Researcher: How does a nanobody cover a site where exposed aromatic and aliphatic side chains lie beside a helix bearing both acidic and basic ones? The target is the cystatin fetuin-A-type domain of antihemorrhagic factor cHLP-A.

Target: QLGPNMDCNTKGTKDWADIGVRYINEHKLDGYKNALNIIKIFRLLPSDGRSVIVHFKLNLLETKCHVLDPTPVENCAVRQQHNHAVEMDCNVRIIHDIATFEDEVFVKCK

Starting nanobody: ELQLVESGGGLVQAGGSLTVSCAASGFADDAFVSGWSRQAPGKERELVAAIYEPIPAIYADTVKGRFTISRDNAKNTLYLQMNSLKPEDTAMYYCAKGDMKYRRLTRYWGQGTQVTVSG

Backbone model:
């Protein structure tokens, strides 16, 4: 089911992860924006040639910016709780249609 | 101003080879996706090849093994090497880039370069 693990430290893997981060922050009704901390896994999944399907696991840090704050998340300070950053791990799958550039994004966070 | 300019098209005999290229200007960052599409008379535009970093290049089944997409980031230029050309490859070839700004993907297209395969 899962393809080989790929290099998580490229500009391209960050761009894919940023799609996921945007989706996560845009679909929160309340609370704080989450910033990308670590890309733990990046895998290409098999497809029928009409889509690119990627799966990645992200470690995110909660920021001080509320989700309605227009400040870009990369400019938001990391929020502290009990002298520790508030972390969240998310599994993300993106189905990217090659012809339309539309994305279907699936997220499961802990 | 964002611009994509294709070049290198022309007339070639069946079985021959041709390289088309695409010069990009005005892009602030490396494109998220770079690719080639083509449109033959009376047909819909179809994907030929695409690069989504860090994913291996993606090719239409009709060109696999014959065409190679590549790019030179220093020159901001995308290439399509076409070998073992067939009359069915005759089409206008378009360069495309998807640019990622503010975590949103925007598509840009060039004006095209004609490839005609005779024979």
């Amino acid at each position: 089911q899962l393809g080989p693990n790929m290099d998580c430290n490229t500009k391209g893997t960050k761009d894919w992860a940023d799609i996921g981060v945007r989706y996560i922050n845009e679909h929160k009704l309340d609370g704080y924006k989450n910033a990308l901390n670590i890309i733990k896994i990046f895998r290409l999944l098999p497809s029928d040639g009409r889509s690119v399907i990627v799966h990645f696991k992200l470690n995110l840090l909660e920021t001080k910016c509320h989700v309605l704050d227009p400040t870009p998340v990369e400019n938001c300070a990391v929020r502290q709780q009990h002298n520790h950053a508030v972390e969240m791990d998310c599994n993300v799958r993106i189905i990217h249609d090659i012809a339309t550039f539309e994305d279907e994004v699936f997220v499961k966070c802990k | 101003e964002l611009q994509l300019v294709e070049s290198g098209g022309g007339l070639v005999q069946a079985g021959g080879s041709l390289t088309v290229s695409c010069a990009a200007s005005g892009f602030a960052d490396d494109a998220f996706v770079s690719g080639w599409s083509r449109q033959a008379p009376g047909k819909e535009r179809e994907l030929v090849a695409a690069i989504y970093e860090p994913i291996p290049a993606i090719y239409a089944d009709t060109v696999k093994g014959r065409f190679t997409i590549s790019r030179d980031n220093a020159k901001n230029t995308l290439y399509l090497q076409m070998n073992s050309l067939k009359p069915e490859d005759t089409a206008m070839y378009y360069c495309a880039k998807g640019d990622m700004k503010y975590r949103r993907l925007t598509r840009y297209w060039g004006q095209g370069t004609q490839v005609t395969v005779s024979g």

Modeller: It must bury greasy surface without stranding charges. All structures and outcomes here come from computer prediction, not measurement. Numbering is sequential along each chain, following no antibody scheme.

Researcher: In CDR2, binder Tyr52 touches target Trp16 and Val52 and hydrogen-bonds to His96. What does Y52V do?

Modeller: It ranks higher and becomes the reference. Valine loses His96 but keeps the other two partners, while binder Val33 reaches Trp16. A smaller side chain may let its neighbours settle closer.

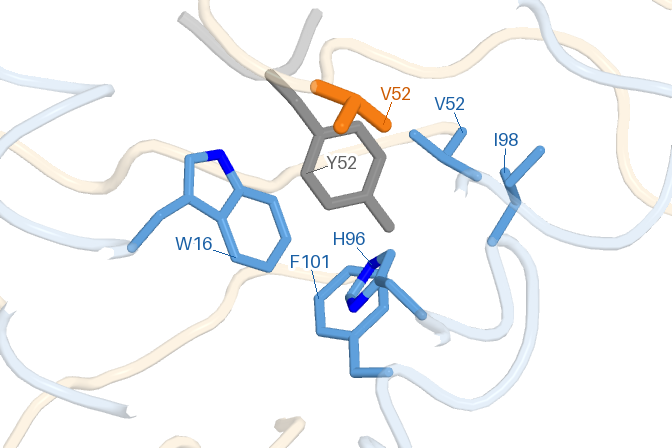
Y52V, old side chain gray and new orange, with target Trp16, Val52 and His96 in blue. Throughout, dashed lines are the polar contacts of just the one model drawn; the description keeps to bonds found in a majority of the models.

Researcher: Binder Gly98 in CDR3 grazes target Phe101. And G98F?

Modeller: The variant ranks far lower, with no reliable placement on the target. Perhaps the ring lacks room, or the loop needs glycine's flexibility.

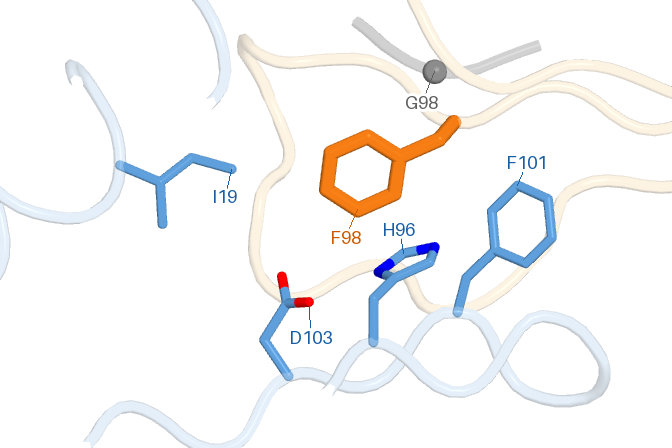
G98F with target Ile19, His96 and Phe101.

Researcher: Binder Pro54 touches target Phe42, while binder Arg104 lies against target Arg22 and pairs with Glu26. What about P54M+R104Q?

Modeller: It is a poorer predicted binder. Methionine reaches target Met6, Gly12, Thr13 and Trp16, and glutamine hydrogen-bonds to Arg22. Losing the Glu26 salt bridge and some packing elsewhere may outweigh that, though neither change is isolated.

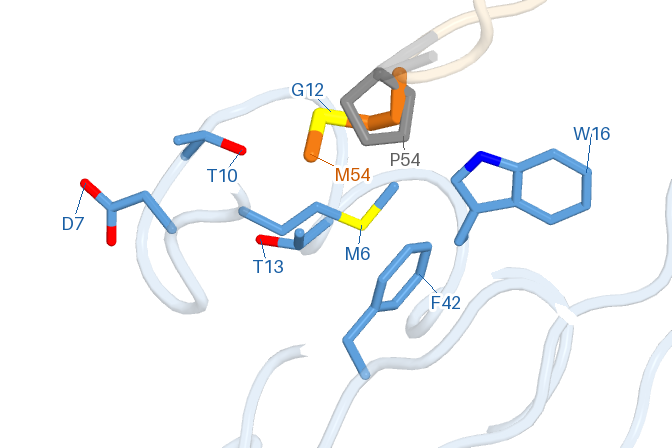
P54M with target Met6, Trp16 and Phe42.

Researcher: Binder Ile55 meets target Met6 and Leu44, and binder Ala96 skims Phe101. How does I55L+A96M fare?

Modeller: It ranks about level, so the reference stays. Leucine trades Met6 for target Val52 and methionine rests on Phe101, but losses elsewhere, including a salt bridge to target Asp18, may offset this.

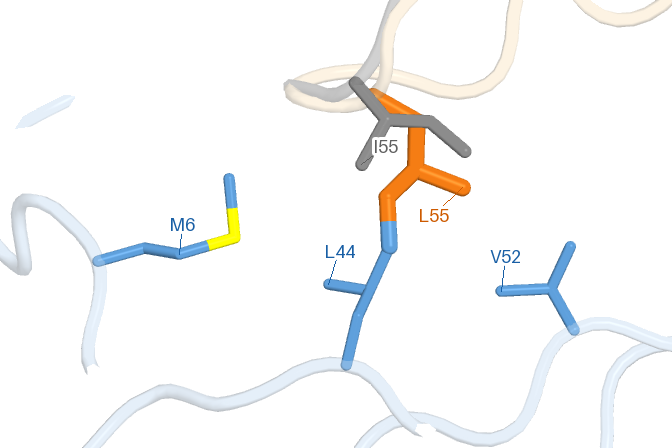
I55L with target Met6, Leu44 and Val52.

Researcher: Binder Arg103 in CDR3 forms salt bridges with target Asp18 and Glu74 and touches Arg22. And R103K?

Modeller: This is predicted to strengthen binding and is carried forward. Lysine keeps Asp18 and Arg22, loses Glu74 and approaches the like charge of target Lys14. These contacts don't explain the gain.

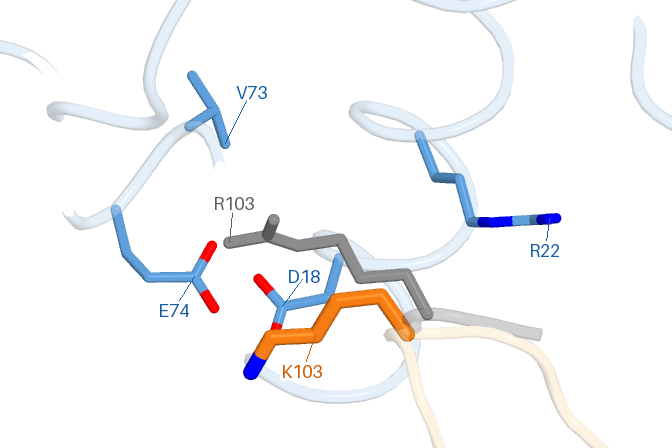
R103K with target Asp18, Arg22 and Glu74.

Researcher: Binder Met100 lies against Asp15 and Ile19 on the target helix. What happens with M100W?

Modeller: It ranks far lower, and no dependable pose emerges. A flexible chain plausibly fits along this helix where a rigid indole cannot.

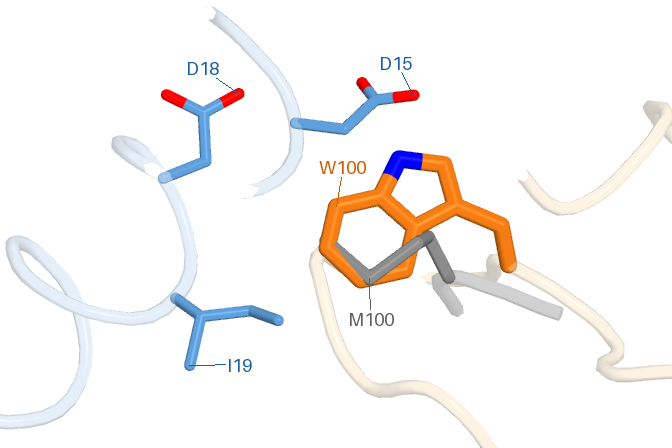
M100W with target Asp15, Asp18 and Ile19.

Researcher: Binder Pro54 now touches target Met6 and Phe42, and binder Ala96 still skims Phe101. What about P54S+A96F?

Modeller: The pair makes a better predicted binder and becomes the reference. Serine holds no lasting contact, while phenylalanine covers target Ile98 and Phe101. The pose shifts, bringing binder Phe32 to target Leu44 and framework Leu47 to target Arg50 and Ala99. Burying the hydrophobic loop may help, but this variant cannot separate the changes.

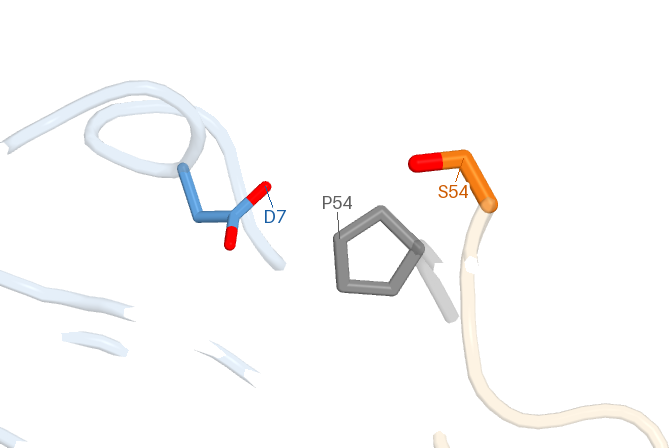
P54S with target Asp7, the old binder overlaid on the new pose.

Researcher: Binder Lys103 now has a backbone hydrogen bond with target Asp15, touches Asp18 and pairs with Glu74. And K103Y?

Modeller: The ranking hardly moves, and lysine stays. Tyrosine leans on target Asp18 and Arg22, suggesting that packing can stand in for the salt bridge.

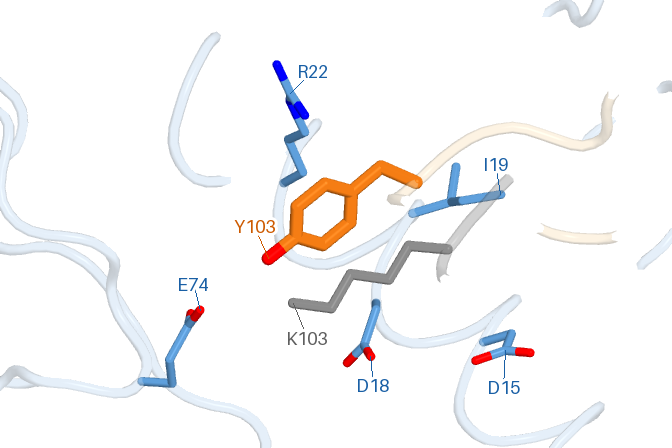
K103Y with target Asp18, Arg22 and Glu74.

Researcher: Binder Ser54 has no regular partner, and binder Tyr59 brushes target Gly49. How does S54Y+Y59L do?

Modeller: It probably ranks lower and is set aside. The new tyrosine reaches target Met6 and Leu44, and leucine still only brushes Gly49. Binder Val52, Glu53 and Met100 lose contacts, so the ring may displace useful packing.

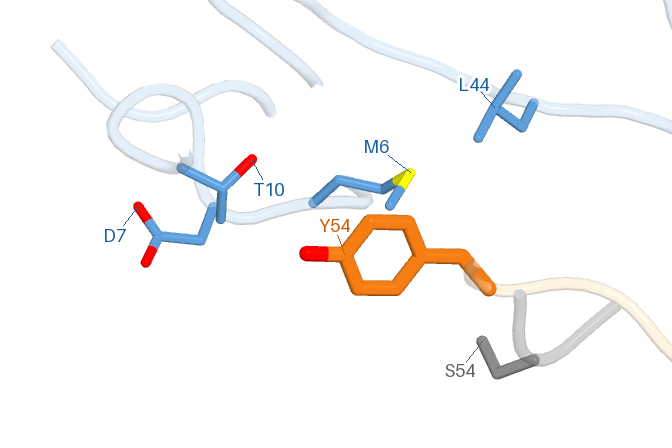
S54Y with target Met6 and Leu44.

Researcher: Binder Lys101 in CDR3 has no persistent contact with the target. What about K101Y?

Modeller: That is predicted to weaken binding. Tyrosine finds no partner either, and binder Phe32, Val33 and Leu47 lose contacts while Ala31 gains some. The effect seems indirect, perhaps through loop shape.

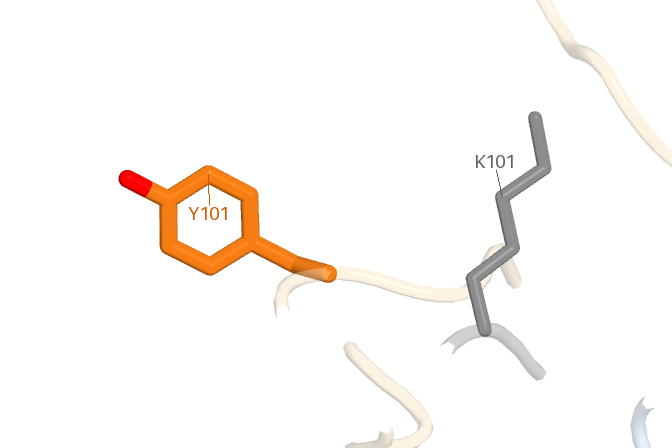
K101Y, the old binder overlaid on the new pose, with no target residue near enough to draw.

Researcher: Binder Leu105 sits among target Trp16, His96 and Phe101. And L105Y?

Modeller: A far poorer predicted binder results. Tyrosine keeps those partners, but binder Leu47, Ile55 and Met100 lose contacts. Its bulk or hydroxyl may fit this aromatic cluster badly and disturb the surrounding interface.

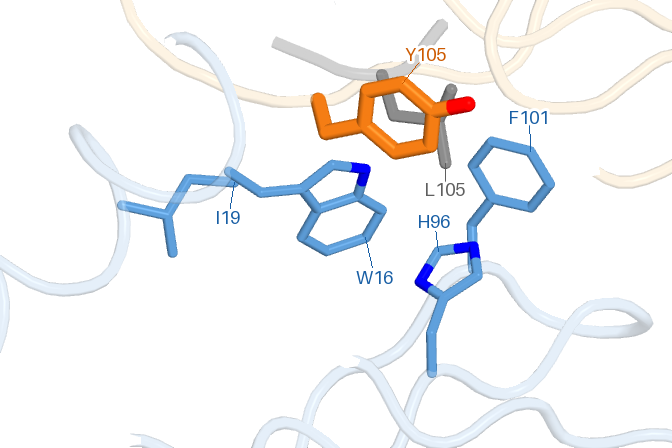
L105Y with target Trp16, His96 and Phe101.

Researcher: Binder Asp29 in CDR1 has no settled partner on the target. What does D29W do?

Modeller: It ranks about the same and is not kept. Tryptophan also stays unengaged, so its large surface presumably adds little.

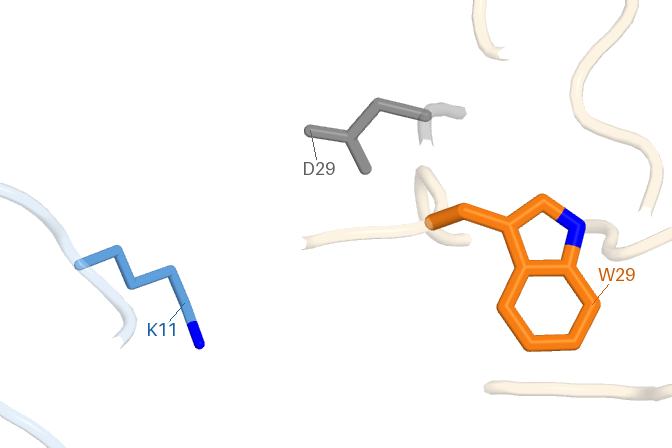
D29W with target Lys11.

Researcher: Binder Phe96 covers target Ile98 and Phe101. What about F96A?

Modeller: It ranks far lower, without a trustworthy pose. This isolates the ring: with Ser54 present, it appears to anchor the binder on that loop, although alanine is tolerated in earlier designs.

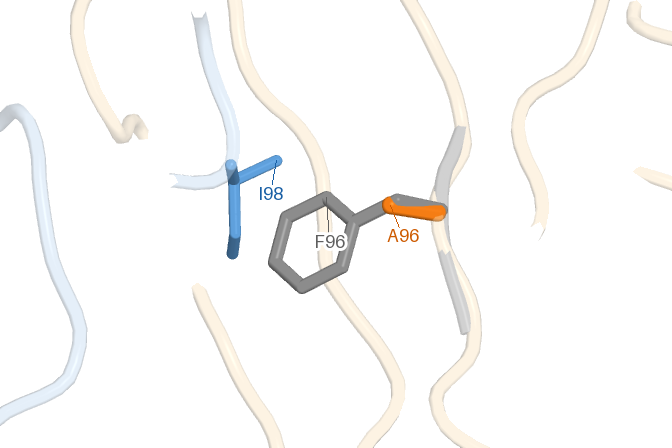
F96A with target Ile98, the old binder overlaid on the new pose.

Researcher: And K103H, replacing the binder lysine that meets target Asp15, Asp18 and Glu74?

Modeller: Predicted binding is essentially unchanged, and the reference stands. Histidine hydrogen-bonds to Asp15 and Asp18 and has a backbone hydrogen bond with target Arg22, plausibly compensating for the lost salt bridge.

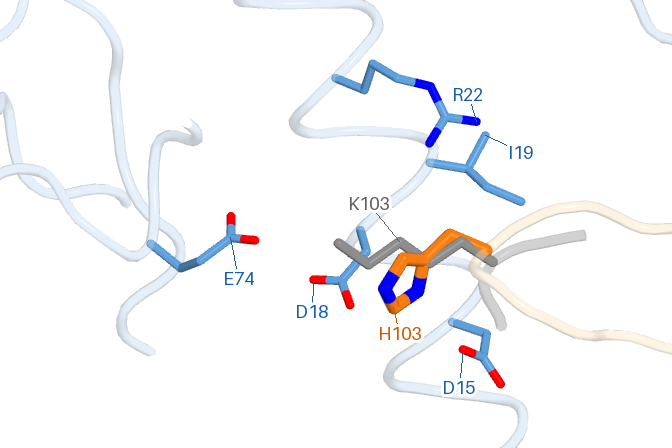
K103H with target Asp15, Asp18 and Arg22.

Researcher: Which design is best overall?

Modeller: Y52V+P54S+A96F+R103K ranks far higher than the start, and its modelled interface carries moderate confidence.

Final nanobody: ELQLVESGGGLVQAGGSLTVSCAASGFADDAFVSGWSRQAPGKERELVAAIVESIPAIYADTVKGRFTISRDNAKNTLYLQMNSLKPEDTAMYYCFKGDMKYKRLTRYWGQGTQVTVSG

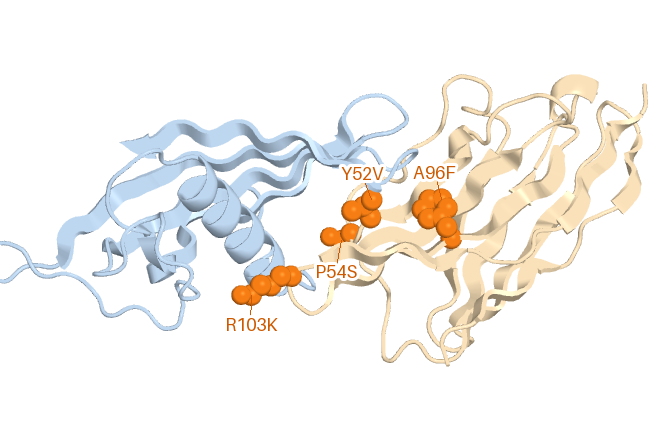
The final complex, target pale blue and binder pale orange, with the side chains of Y52V+P54S+A96F+R103K as orange spheres.

Researcher: What does this target want from a binder?

Modeller: The predictions favor hydrophobic side chains sized to their sites. In CDR3, that means an aromatic ring at 96 against target Ile98 and Phe101, leucine at 105 among Trp16, His96 and Phe101, and flexible methionine at 100 along the helix. Compact valine is preferred to tyrosine at binder position 52. Binder Phe32 and Ile55 extend the packing to target Leu44, and framework Leu47 helps cover Ile98.

At the charged edge, binder position 103 is more permissive: lysine ranks above arginine, and tyrosine or histidine roughly matches lysine. The predictions disfavor the large rings tried at binder positions 98, 100, 101 and 105, and offer nothing for tryptophan at 29. Added bulk seems to pay only where it reaches hydrophobic surface and the surrounding interface can accommodate it.